A nanobody against a bacterial DIM6/NTAB family protein

Target sequence: MSEYAIVAPEDFDQSVFRLIGKEWMLVTAKNQEGKVNTMTASWGGLGVMWGKNVAVTVLRPQRYTKEFIDQSESFTLSFYDDTFKKDLSYLGSVSGRDEDKIAKTRLTPTDANGIPFFEEAKIVLICKKLYSQPMDPEGFVDKSLDEQWYPEKDYHVLYAAEIEQILVRKDS

Starting nanobody sequence: QVQLVESGGGLVQVGGSLRLSCVVSGSFFEYDSMGWYRQAPGKRREMVADIAFNGSTKYAGSVKGRFTISRDNAKKTSYLQMNNVKPEDTGVYYCRLSNLQYYWGQGTQVTVSS

The predicted pose of the binder on its target:
């Protein structure tokens, strides 16, 4: 934790489109047995809703990490520089159900008050769940999105969470 | 953006052969899986073949021994070699790239005629 400064959300000056869509993020959660799992995500958002600073992430129902995020009150979203891109690609493609995938990466498990993430992160969002809902296929105004992304009907579950802290790695 | 472009579909006689190609543009990382799916009229889209990042393959029982999936990572391309085709192989063939998301091509029609 001494490697990180706490940043007020209004002082967070980063392109969300670059961070999530181009650099990607790890969604990391701990289950009720204390086991940690993670996956890479490239969809999501940051904003304001219900008078709170909110992060949005989406998980398909078959993802192993969904079992972890559903059993936890809190989770993290974390961001990495390009030197970890291969680790992120691996974590997004391989299931922790099938192997101990974290152990095959250069990432070092750590936590903030029991909420898990990895030491190598440049930015960490400490998130507390507020809302969870599977995407309703009747909600697609542009029906081609349903056809394009969900031909197998495996609609993402949307999670909205309060951003309780933003941790940014201190300049070295 | 990730884009998938299938090619090689068309009309083929029963017992004949056809080779489908899928070229990926945009992001393609060494851990991506590539697959081929098909959808016959009035049927659900079904997996035909999949090739994992490490080269491991899986096939639907109906095509095992007749179809071969392969990949060329340098060209960011997946191939489906279809041999000894049967009427039930008729359908639209879709390439799928699986990584952080599932990406689908627009499909290429394969029609098996007697």
């Amino acid at each position: 934790m001494s490697e990180y400064a706490i940043v007020a959300p209004e002082d967070f000056d980063q392109s969300v489109f670059r961070l999530i869509g181009k650099e990607w993020m790890l969604v990391t959660a701990k289950n009720q047995e204390g086991k940690v799992n993670t996956m890479t995500a490239s969809w999501g958002g940051l904003g304001v809703m219900w008078g709170k600073n909110v992060a949005v992430t989406v998980l398909r129902p078959q993802r192993y990490t969904k079992e972890f995020i559903d059993q936890s009150e809190s989770f993290t979203l974390s961001f990495y520089d390009d030197t970890f891109k291969k680790d992120l690609s691996y974590l997004g493609s391989v299931s922790g159900r099938d192997e101990d995938k974290i152990a095959k990466t250069r990432l070092t498990p750590t936590d903030a008050n029991g909420i898990p993430f990895f030491e190598e992160a440049k930015i960490v969002l400490i998130c507390k769940k507020l809302y969870s809902q599977p995407m309703d296929p009747e909600g697609f105004v542009d029906k081609s999105l349903d056809e394009q992304w969900y031909p197998e009907k495996d609609y993402h579950v949307l999670y909205a969470a309060e951003i309780e802290q933003i941790l940014v790695r201190k300049d070295s | 953006q990730v884009q998938l472009v299938e090619s090689g579909g068309g009309l083929v006689q029963v017992g004949g052969s056809l080779r489908l190609s899928c070229v990926v543009s945009g992001s393609f990382f060494e851990y991506d899986s590539m697959g081929w799916y098909r959808q016959a009229p009035g049927k659900r889209r079904e997996m035909v073949a999949d090739i994992a990042f490490n080269g491991s393959t899986k096939y639907a029982g109906s095509v095992k021994g007749r179809f071969t999936i392969s990949r060329d990572n340098a060209k960011k391309t997946s191939y489906l070699q279809m041999n000894n085709v049967k009427p039930e192989d008729t359908g639209v063939y879709y390439c799928r790239l699986s990584n952080l998301q599932y990406y689908w091509g627009q499909g290429t029609q394969v029609t098996v005629s007697s």

The target was a conserved bacterial protein or domain of the DIM6/NTAB family, typically associated with flavoprotein oxygenases. All structures and binding outcomes described here were computational estimates, and none was measured. Residues are numbered sequentially along each chain, without an antibody numbering scheme.

The site had two main parts. On one side, the nanobody's CDR1 lay against the target's helical stretch from Lys85 to Ser93, with CDR2 reaching the adjacent Val94. On the other, CDR3 ran across the target's Trp24, Thr40, Ser42, Trp43, Arg60 and His156 and on to Trp149 and Glu152, while framework residues Arg45 and Trp104 touched the target's Pro151. Each variant was made from the best design up to that point, called the current lead, and compared with it.

Variant 1. F28D, in CDR1, greatly reduced predicted binding. The binder's Phe28 had made no steady contact with the target, yet with aspartate in its place no reliable complex could be modelled. No lost contact explained this. The hydrophobic ring may have supported the shape of the loop in a way that a small charged side chain could not.

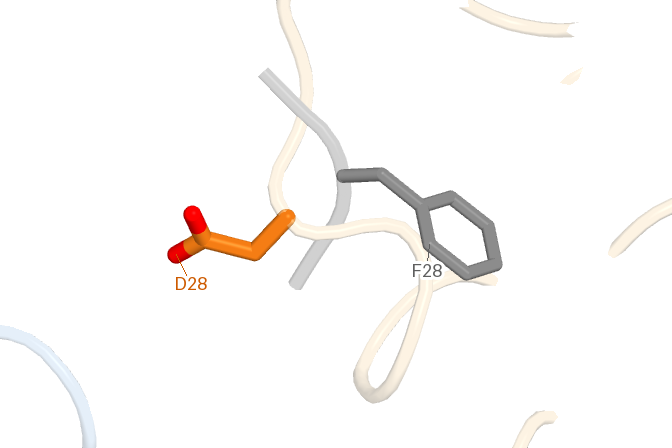
F28D with the variant laid onto the earlier pose, the old side chain in gray and the new one in orange; target residues, blue in these close-ups, are too distant to appear. These views use one predicted model apiece and draw its polar contacts as dashes; the text follows the consensus of the predictions, so the two can differ.

Variant 2. With F29V in CDR1 and Y102H in CDR3, the nanobody was predicted to bind far more weakly. Phe29 had packed against the target's Trp24, Lys85 and Ser89, and Tyr102 against the target's Arg60. The variant had no convincing pose. Both replacements were smaller and plausibly covered these surfaces less well, although their effects could not be separated.

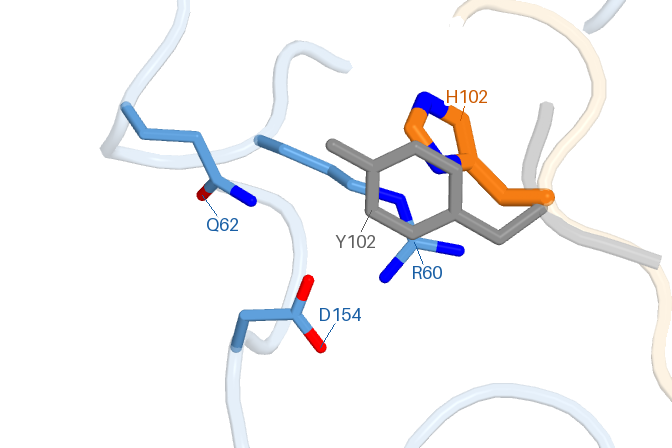
Y102H laid onto the earlier pose, with the target's Arg60, Gln62 and Asp154.

Variant 3. The pair F29W and Y103I ranked far lower than the current lead. Its placement on the target was too uncertain to read contacts from. Tryptophan kept position 29 aromatic but may have been too large for the space between the target's Trp24 and the helix. Isoleucine removed the CDR3 ring that had rested on the target's Trp149. Either could have been responsible.

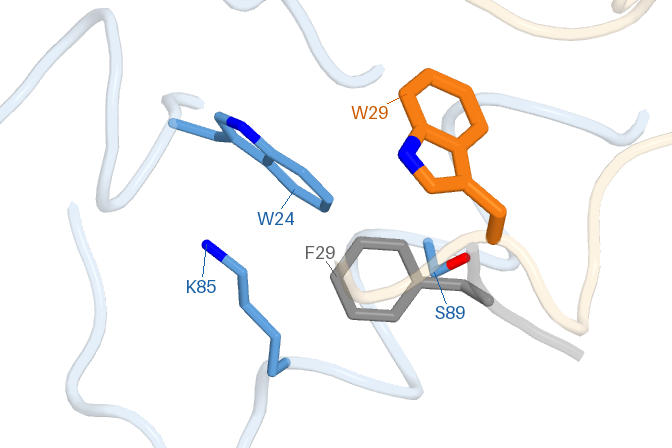
F29W overlaid on the earlier pose beside the target's Trp24, Lys85 and Ser89.

Variant 4. Predicted affinity fell steeply with F29E and Y102D, and no dependable pose emerged. The target's Lys85 and Arg60, which the two rings had touched, might have seemed good partners for acids. However, lysine and arginine also offer surfaces for an aromatic ring to lie on, and that packing may have been worth more than opposite charge. Phe29 had only been changed alongside other residues, so its own importance remained an inference.

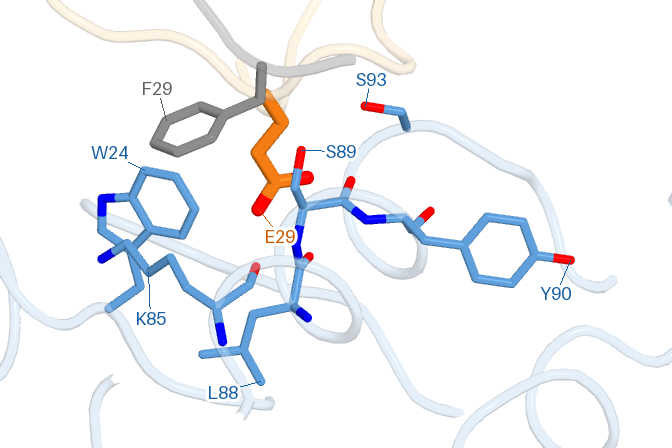
F29E placed in the earlier pose among the target's Trp24, Lys85, Leu88, Ser89, Tyr90 and Ser93.

Variant 5. R96F and N99D, both in CDR3, together reduced predicted binding by a wide margin. Arg96 had formed a salt bridge with the target's Glu152, while Asn99 had only grazed the target's Gly92 and Ser93. The variant could not be placed with confidence. Phenylalanine could not supply the salt bridge, and the new aspartate may have been unwelcome beside uncharged residues, but neither was tested alone.

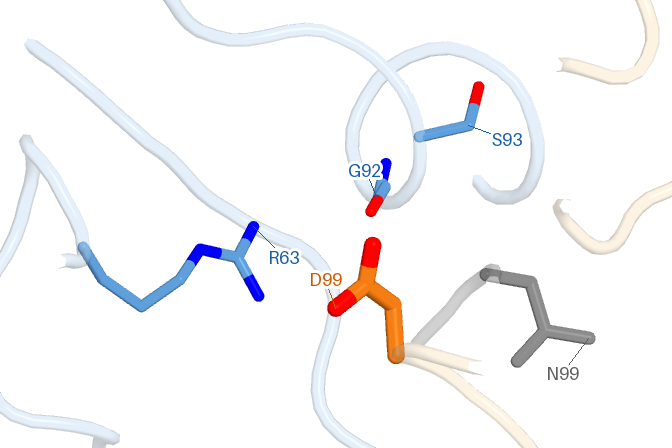
N99D near the target's Arg63, Gly92 and Ser93.

Variant 6. N54R, in CDR2, was predicted to bind much more weakly. Asn54 had had no consistent partner, whereas the arginine packed on the target's Val94 and formed a salt bridge with its Glu99, at the price of approaching its positively charged Lys104. The whole nanobody shifted. Binder Arg44 gained a salt bridge to target Glu147, and binder Tyr102 met target Trp149. Meanwhile binder Phe29 left Trp24, Arg45 left Pro151, and Arg96 lost Glu152. The new contacts apparently did not make up for those displaced.

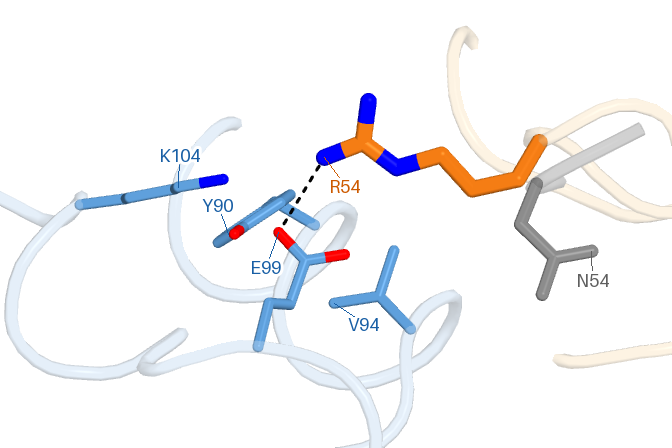
N54R with the old binder laid onto the new pose, showing the target's Tyr90, Val94, Glu99 and Lys104.

Variant 7. Combining E30L in CDR1 with N99V in CDR3 made predicted affinity fall sharply. Glu30 had packed against the target's Lys86 and formed a salt bridge with it, and Asn99 had lightly brushed Gly92 and Ser93. No trustworthy pose was found for the variant. Two hydrophobic side chains may have suited this polar surface poorly, though the share of each was unknown. The starting design was still the current lead.

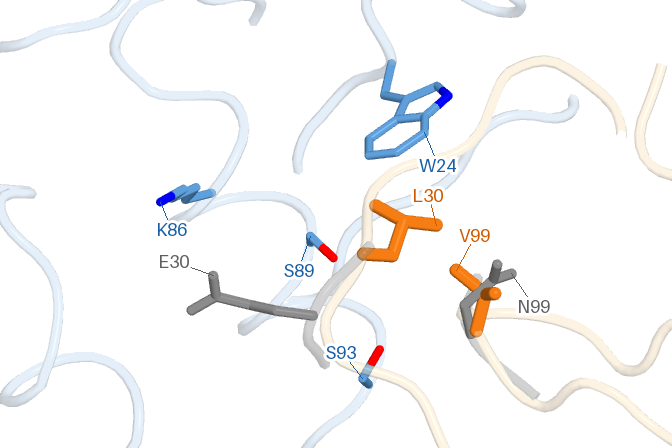
E30L and N99V superposed on the earlier pose, with the target's Trp24, Lys86, Ser89 and Ser93.

Variant 8. Q101D, in CDR3, improved predicted binding. Gln101 had packed on the target's Trp43 and hydrogen-bonded to its His156. Aspartate gave up the Trp43 contact, kept the hydrogen bond and added a salt bridge to the target's Arg60. A shorter polar side chain seemed to fit this spot better, with its charge complementing the arginine. This variant became the current lead.

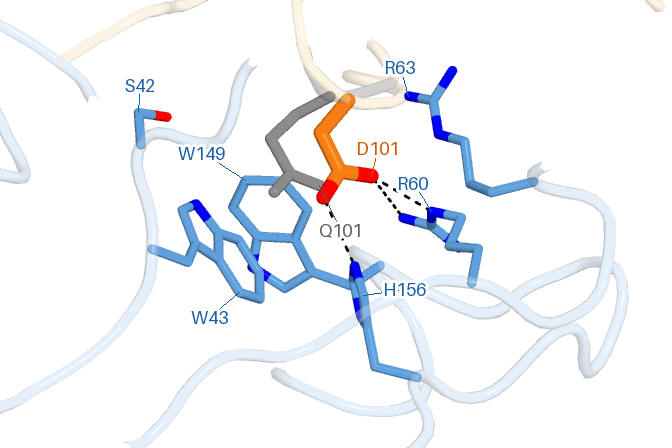
Q101D among the target's Ser42, Trp43, Arg60, Arg63, Trp149 and His156.

Variant 9. D101N left predicted binding essentially unchanged. Asparagine lost both the Arg60 salt bridge and the His156 hydrogen bond, and packed against the target's Trp43 and Trp149 instead. The negative charge was therefore not essential. Aspartate and asparagine are both one methylene shorter than glutamine, which suggested that length mattered here and that different contacts could serve equally well. Asp101 was retained.

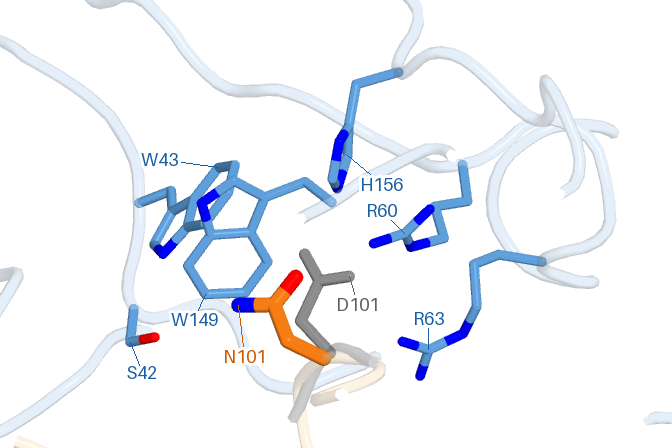
D101N surrounded by the target's Ser42, Trp43, Arg60, Arg63, Trp149 and His156.

Variant 10. The CDR3 mutation L100Y ranked lower. Leu100 had packed on the target's Trp24 and Thr40 and made a backbone hydrogen bond to its Arg63. Tyrosine kept all three and added Ser42. Elsewhere, binder Phe28 gained contact with Lys85 and binder Phe53 with Tyr90, but binder Glu30 lost its salt bridge to Lys86 and binder Tyr31 came away from Tyr90. The larger ring may have been accommodated only by disturbing CDR1 on the helix. Leucine stayed in the current lead.

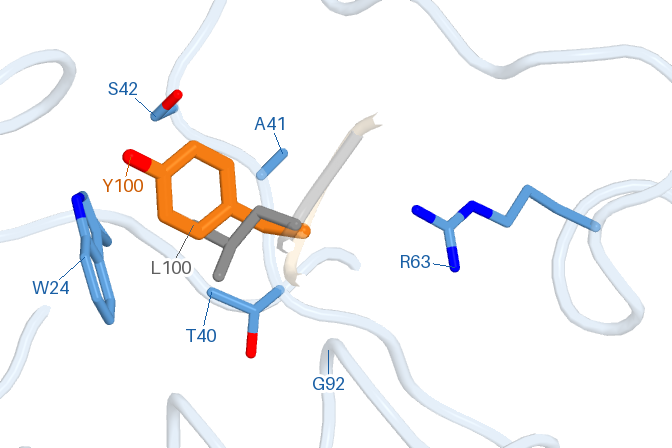
L100Y against the target's Trp24, Thr40, Ala41, Ser42, Arg63 and Gly92.

Variant 11. S56T, in CDR2, made no appreciable difference to predicted affinity. Neither serine nor threonine contacted the target steadily, so the extra methyl group presumably had nothing to add or obstruct. The mutation was not carried forward.

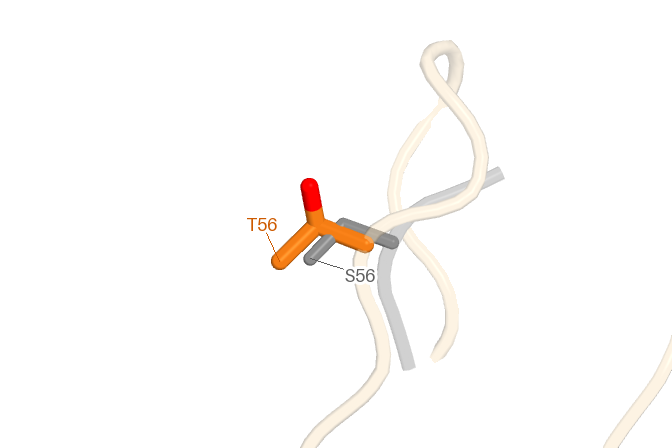
S56T, with no target residue near enough to be drawn.

Variant 12. Predicted binding was reduced by Y31R in CDR1. Tyr31 had lain across the target's Lys86, Ser89 and Tyr90 and made a backbone hydrogen bond to its Ser93. Arginine kept only the Tyr90 contact, and the neighbouring binder Glu30 lost its salt bridge. A flexible, positive side chain probably covered the helix less well than a flat ring, particularly near Lys86. The current lead kept tyrosine.

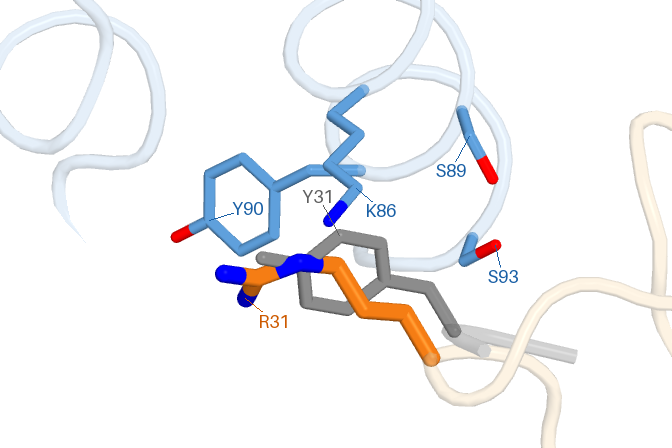
Y31R beside the target's Lys86, Ser89, Tyr90 and Ser93.

Variant 13. With F28I in CDR1 and L100I in CDR3, the nanobody was predicted to bind more tightly. Ile28 packed on the target's Trp24, where Phe28 had had no steady contact. Ile100 preserved leucine's contacts with Trp24, Thr40 and Arg63 and added packing on the target's Gly92. Two compact hydrophobic side chains thus met the same tryptophan, a plausible source of the gain, although neither could be credited alone. Both were carried forward with Asp101 as the new current lead.

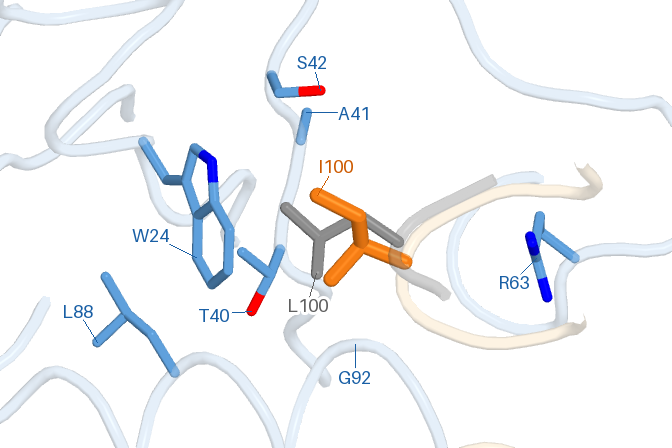
L100I among the target's Trp24, Thr40, Ala41, Ser42, Arg63, Leu88 and Gly92.

Variant 14. Y31F together with D101W caused a large fall in predicted affinity. Tyr31 had engaged the target's Ser89, Tyr90 and Ser93, and Asp101 its Arg60 and His156. The variant yielded no credible pose. Position 31 lost only a hydroxyl, so the bulky tryptophan at a position suited to short polar residues was the likelier cause, but the pair did not establish this.

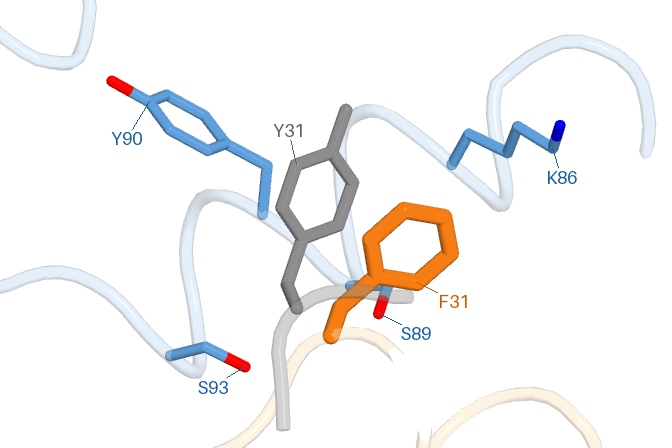
Y31F set onto the earlier pose, with the target's Lys86, Ser89, Tyr90 and Ser93.

Variant 15. E30D ranked about level with the current lead. The shorter acid no longer formed the salt bridge with the target's Lys86 and only skimmed that residue and Ser89. This suggested that the bridge itself contributed little, at least while the position stayed acidic. Glu30 was kept.

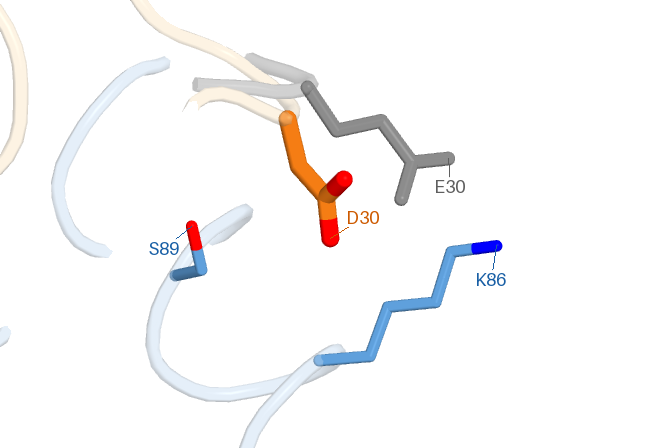
E30D next to the target's Lys86 and Ser89.

Variant 16. On its own, the CDR3 mutation Y103S greatly reduced predicted binding. Serine still touched the target's Trp149, as tyrosine had, and added a hydrogen bond to its Gln148, but the nanobody moved. Binder Tyr31 slid from Tyr90 toward Lys85 and made a backbone hydrogen bond to Ser89, which binder Phe53 also reached. Binder Ile28 lost Trp24, and Glu30 lost its salt bridge. The ring on Trp149 appeared to help position the entire interface, consistent with the poor result of the earlier pair containing Y103I.

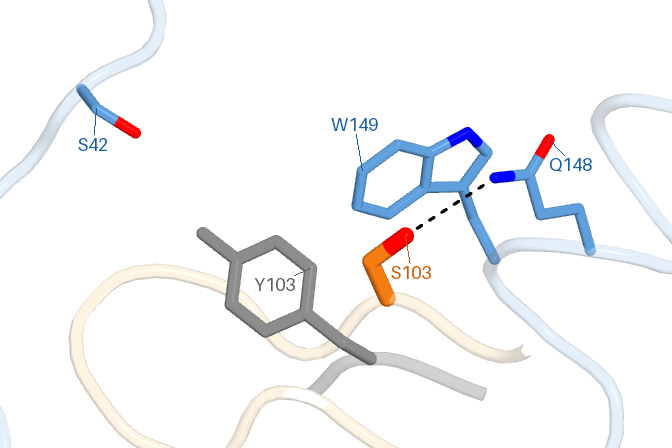
Y103S with the target's Ser42, Gln148 and Trp149.

Variant 17. The variant carrying Y31W and D101V was predicted to bind far more weakly. Trp31 packed on the target's Trp24, Lys85, Lys86 and Ser89, and the backbone hydrogen bond moved from Ser93 to Ser89. Val101 touched Trp24 in place of Arg60 and His156. In this shifted pose, binder Tyr37 met Glu152 and binder Phe53 traded Val94 for Lys86. Binder Glu30 lost its salt bridge, Ile100 lost its hydrogen bond to Arg63, and Arg96 came near the like-charged target Arg60. Either mutation could have driven the rearrangement, which the tryptophan's broader contacts evidently did not offset.

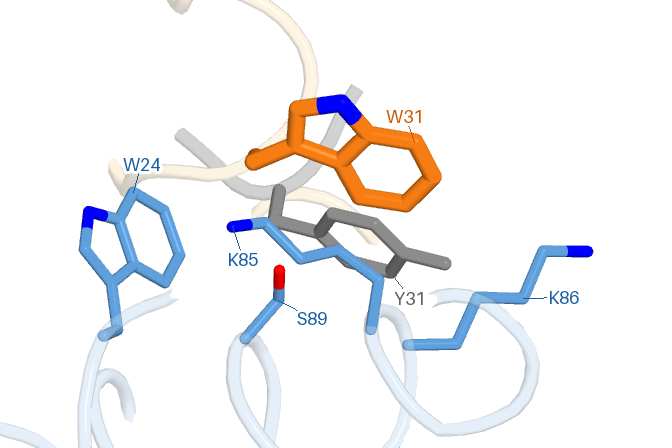
Y31W with the old binder laid onto the new pose, showing the target's Trp24, Lys85, Lys86 and Ser89.

Variant 18. E30V and D32A, both in CDR1, ranked lower as a pair. Glu30 had paired with the target's Lys86 and Asp32 had just reached its Ser93, while neither replacement made a steady contact. Since E30D had lost the salt bridge without penalty, the cause may have been the loss of negative charge from the loop or a structural role of Asp32.

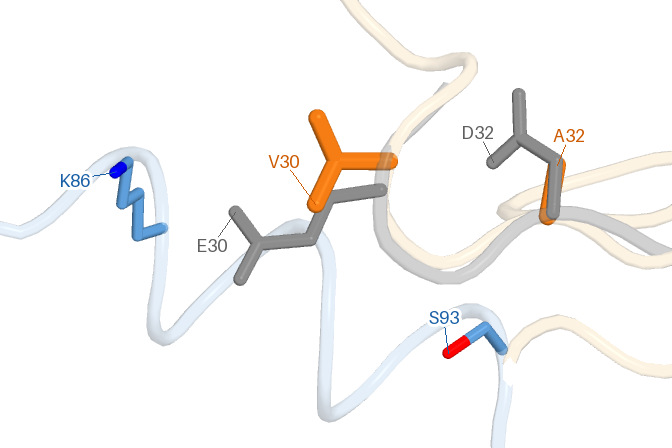
E30V and D32A, with the target's Lys86 and Ser93.

The best design overall was variant 13, which differed from the start by F28I, L100I and Q101D. It ranked far higher than the starting nanobody in predicted binding, and its interface was modelled with confidence.

Final nanobody sequence: QVQLVESGGGLVQVGGSLRLSCVVSGSIFEYDSMGWYRQAPGKRREMVADIAFNGSTKYAGSVKGRFTISRDNAKKTSYLQMNNVKPEDTGVYYCRLSNIDYYWGQGTQVTVSS

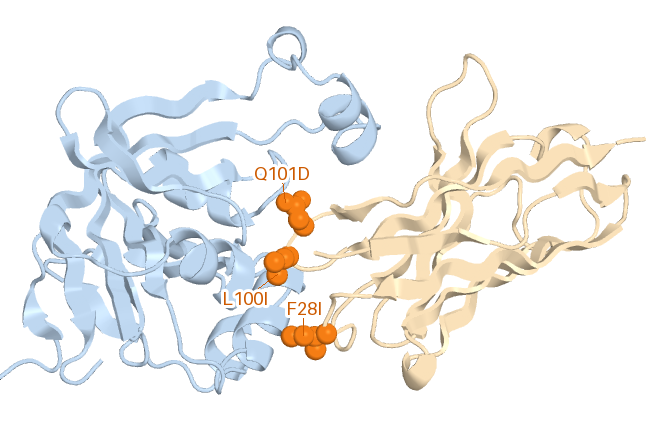
The whole final complex, with the target in pale blue, the binder in pale orange and the side chains that differ from the start as orange spheres.

Overall, the predictions favored compact hydrophobic side chains around the target's Trp24, supplied by isoleucines at binder positions 28 and 100. They favored a short polar residue at position 101, either aspartate engaging the target's Arg60 and His156 or asparagine packing on nearby tryptophans. Tyrosine was preferred at position 31 on the target's helix and at 103 on its Trp149, and either acid served at position 30 near Lys86. Binder Phe29, Arg96 and Tyr102 looked worth preserving, although that evidence came only from double mutations. The best design also kept binder Phe53 on Val94, and Arg45 and Trp104 on Pro151, none of which was varied.

The predictions disfavored aspartate at position 28, arginine at 31 or 54, tyrosine at 100 and serine at 103. Less certainly, they argued against hydrophobic residues at 30 or 101. New local contacts were a poor guide whenever they came with a shift of the whole nanobody, and the favored design held CDR1 on the helix while CDR3 stayed on Trp24, Arg60 and Trp149.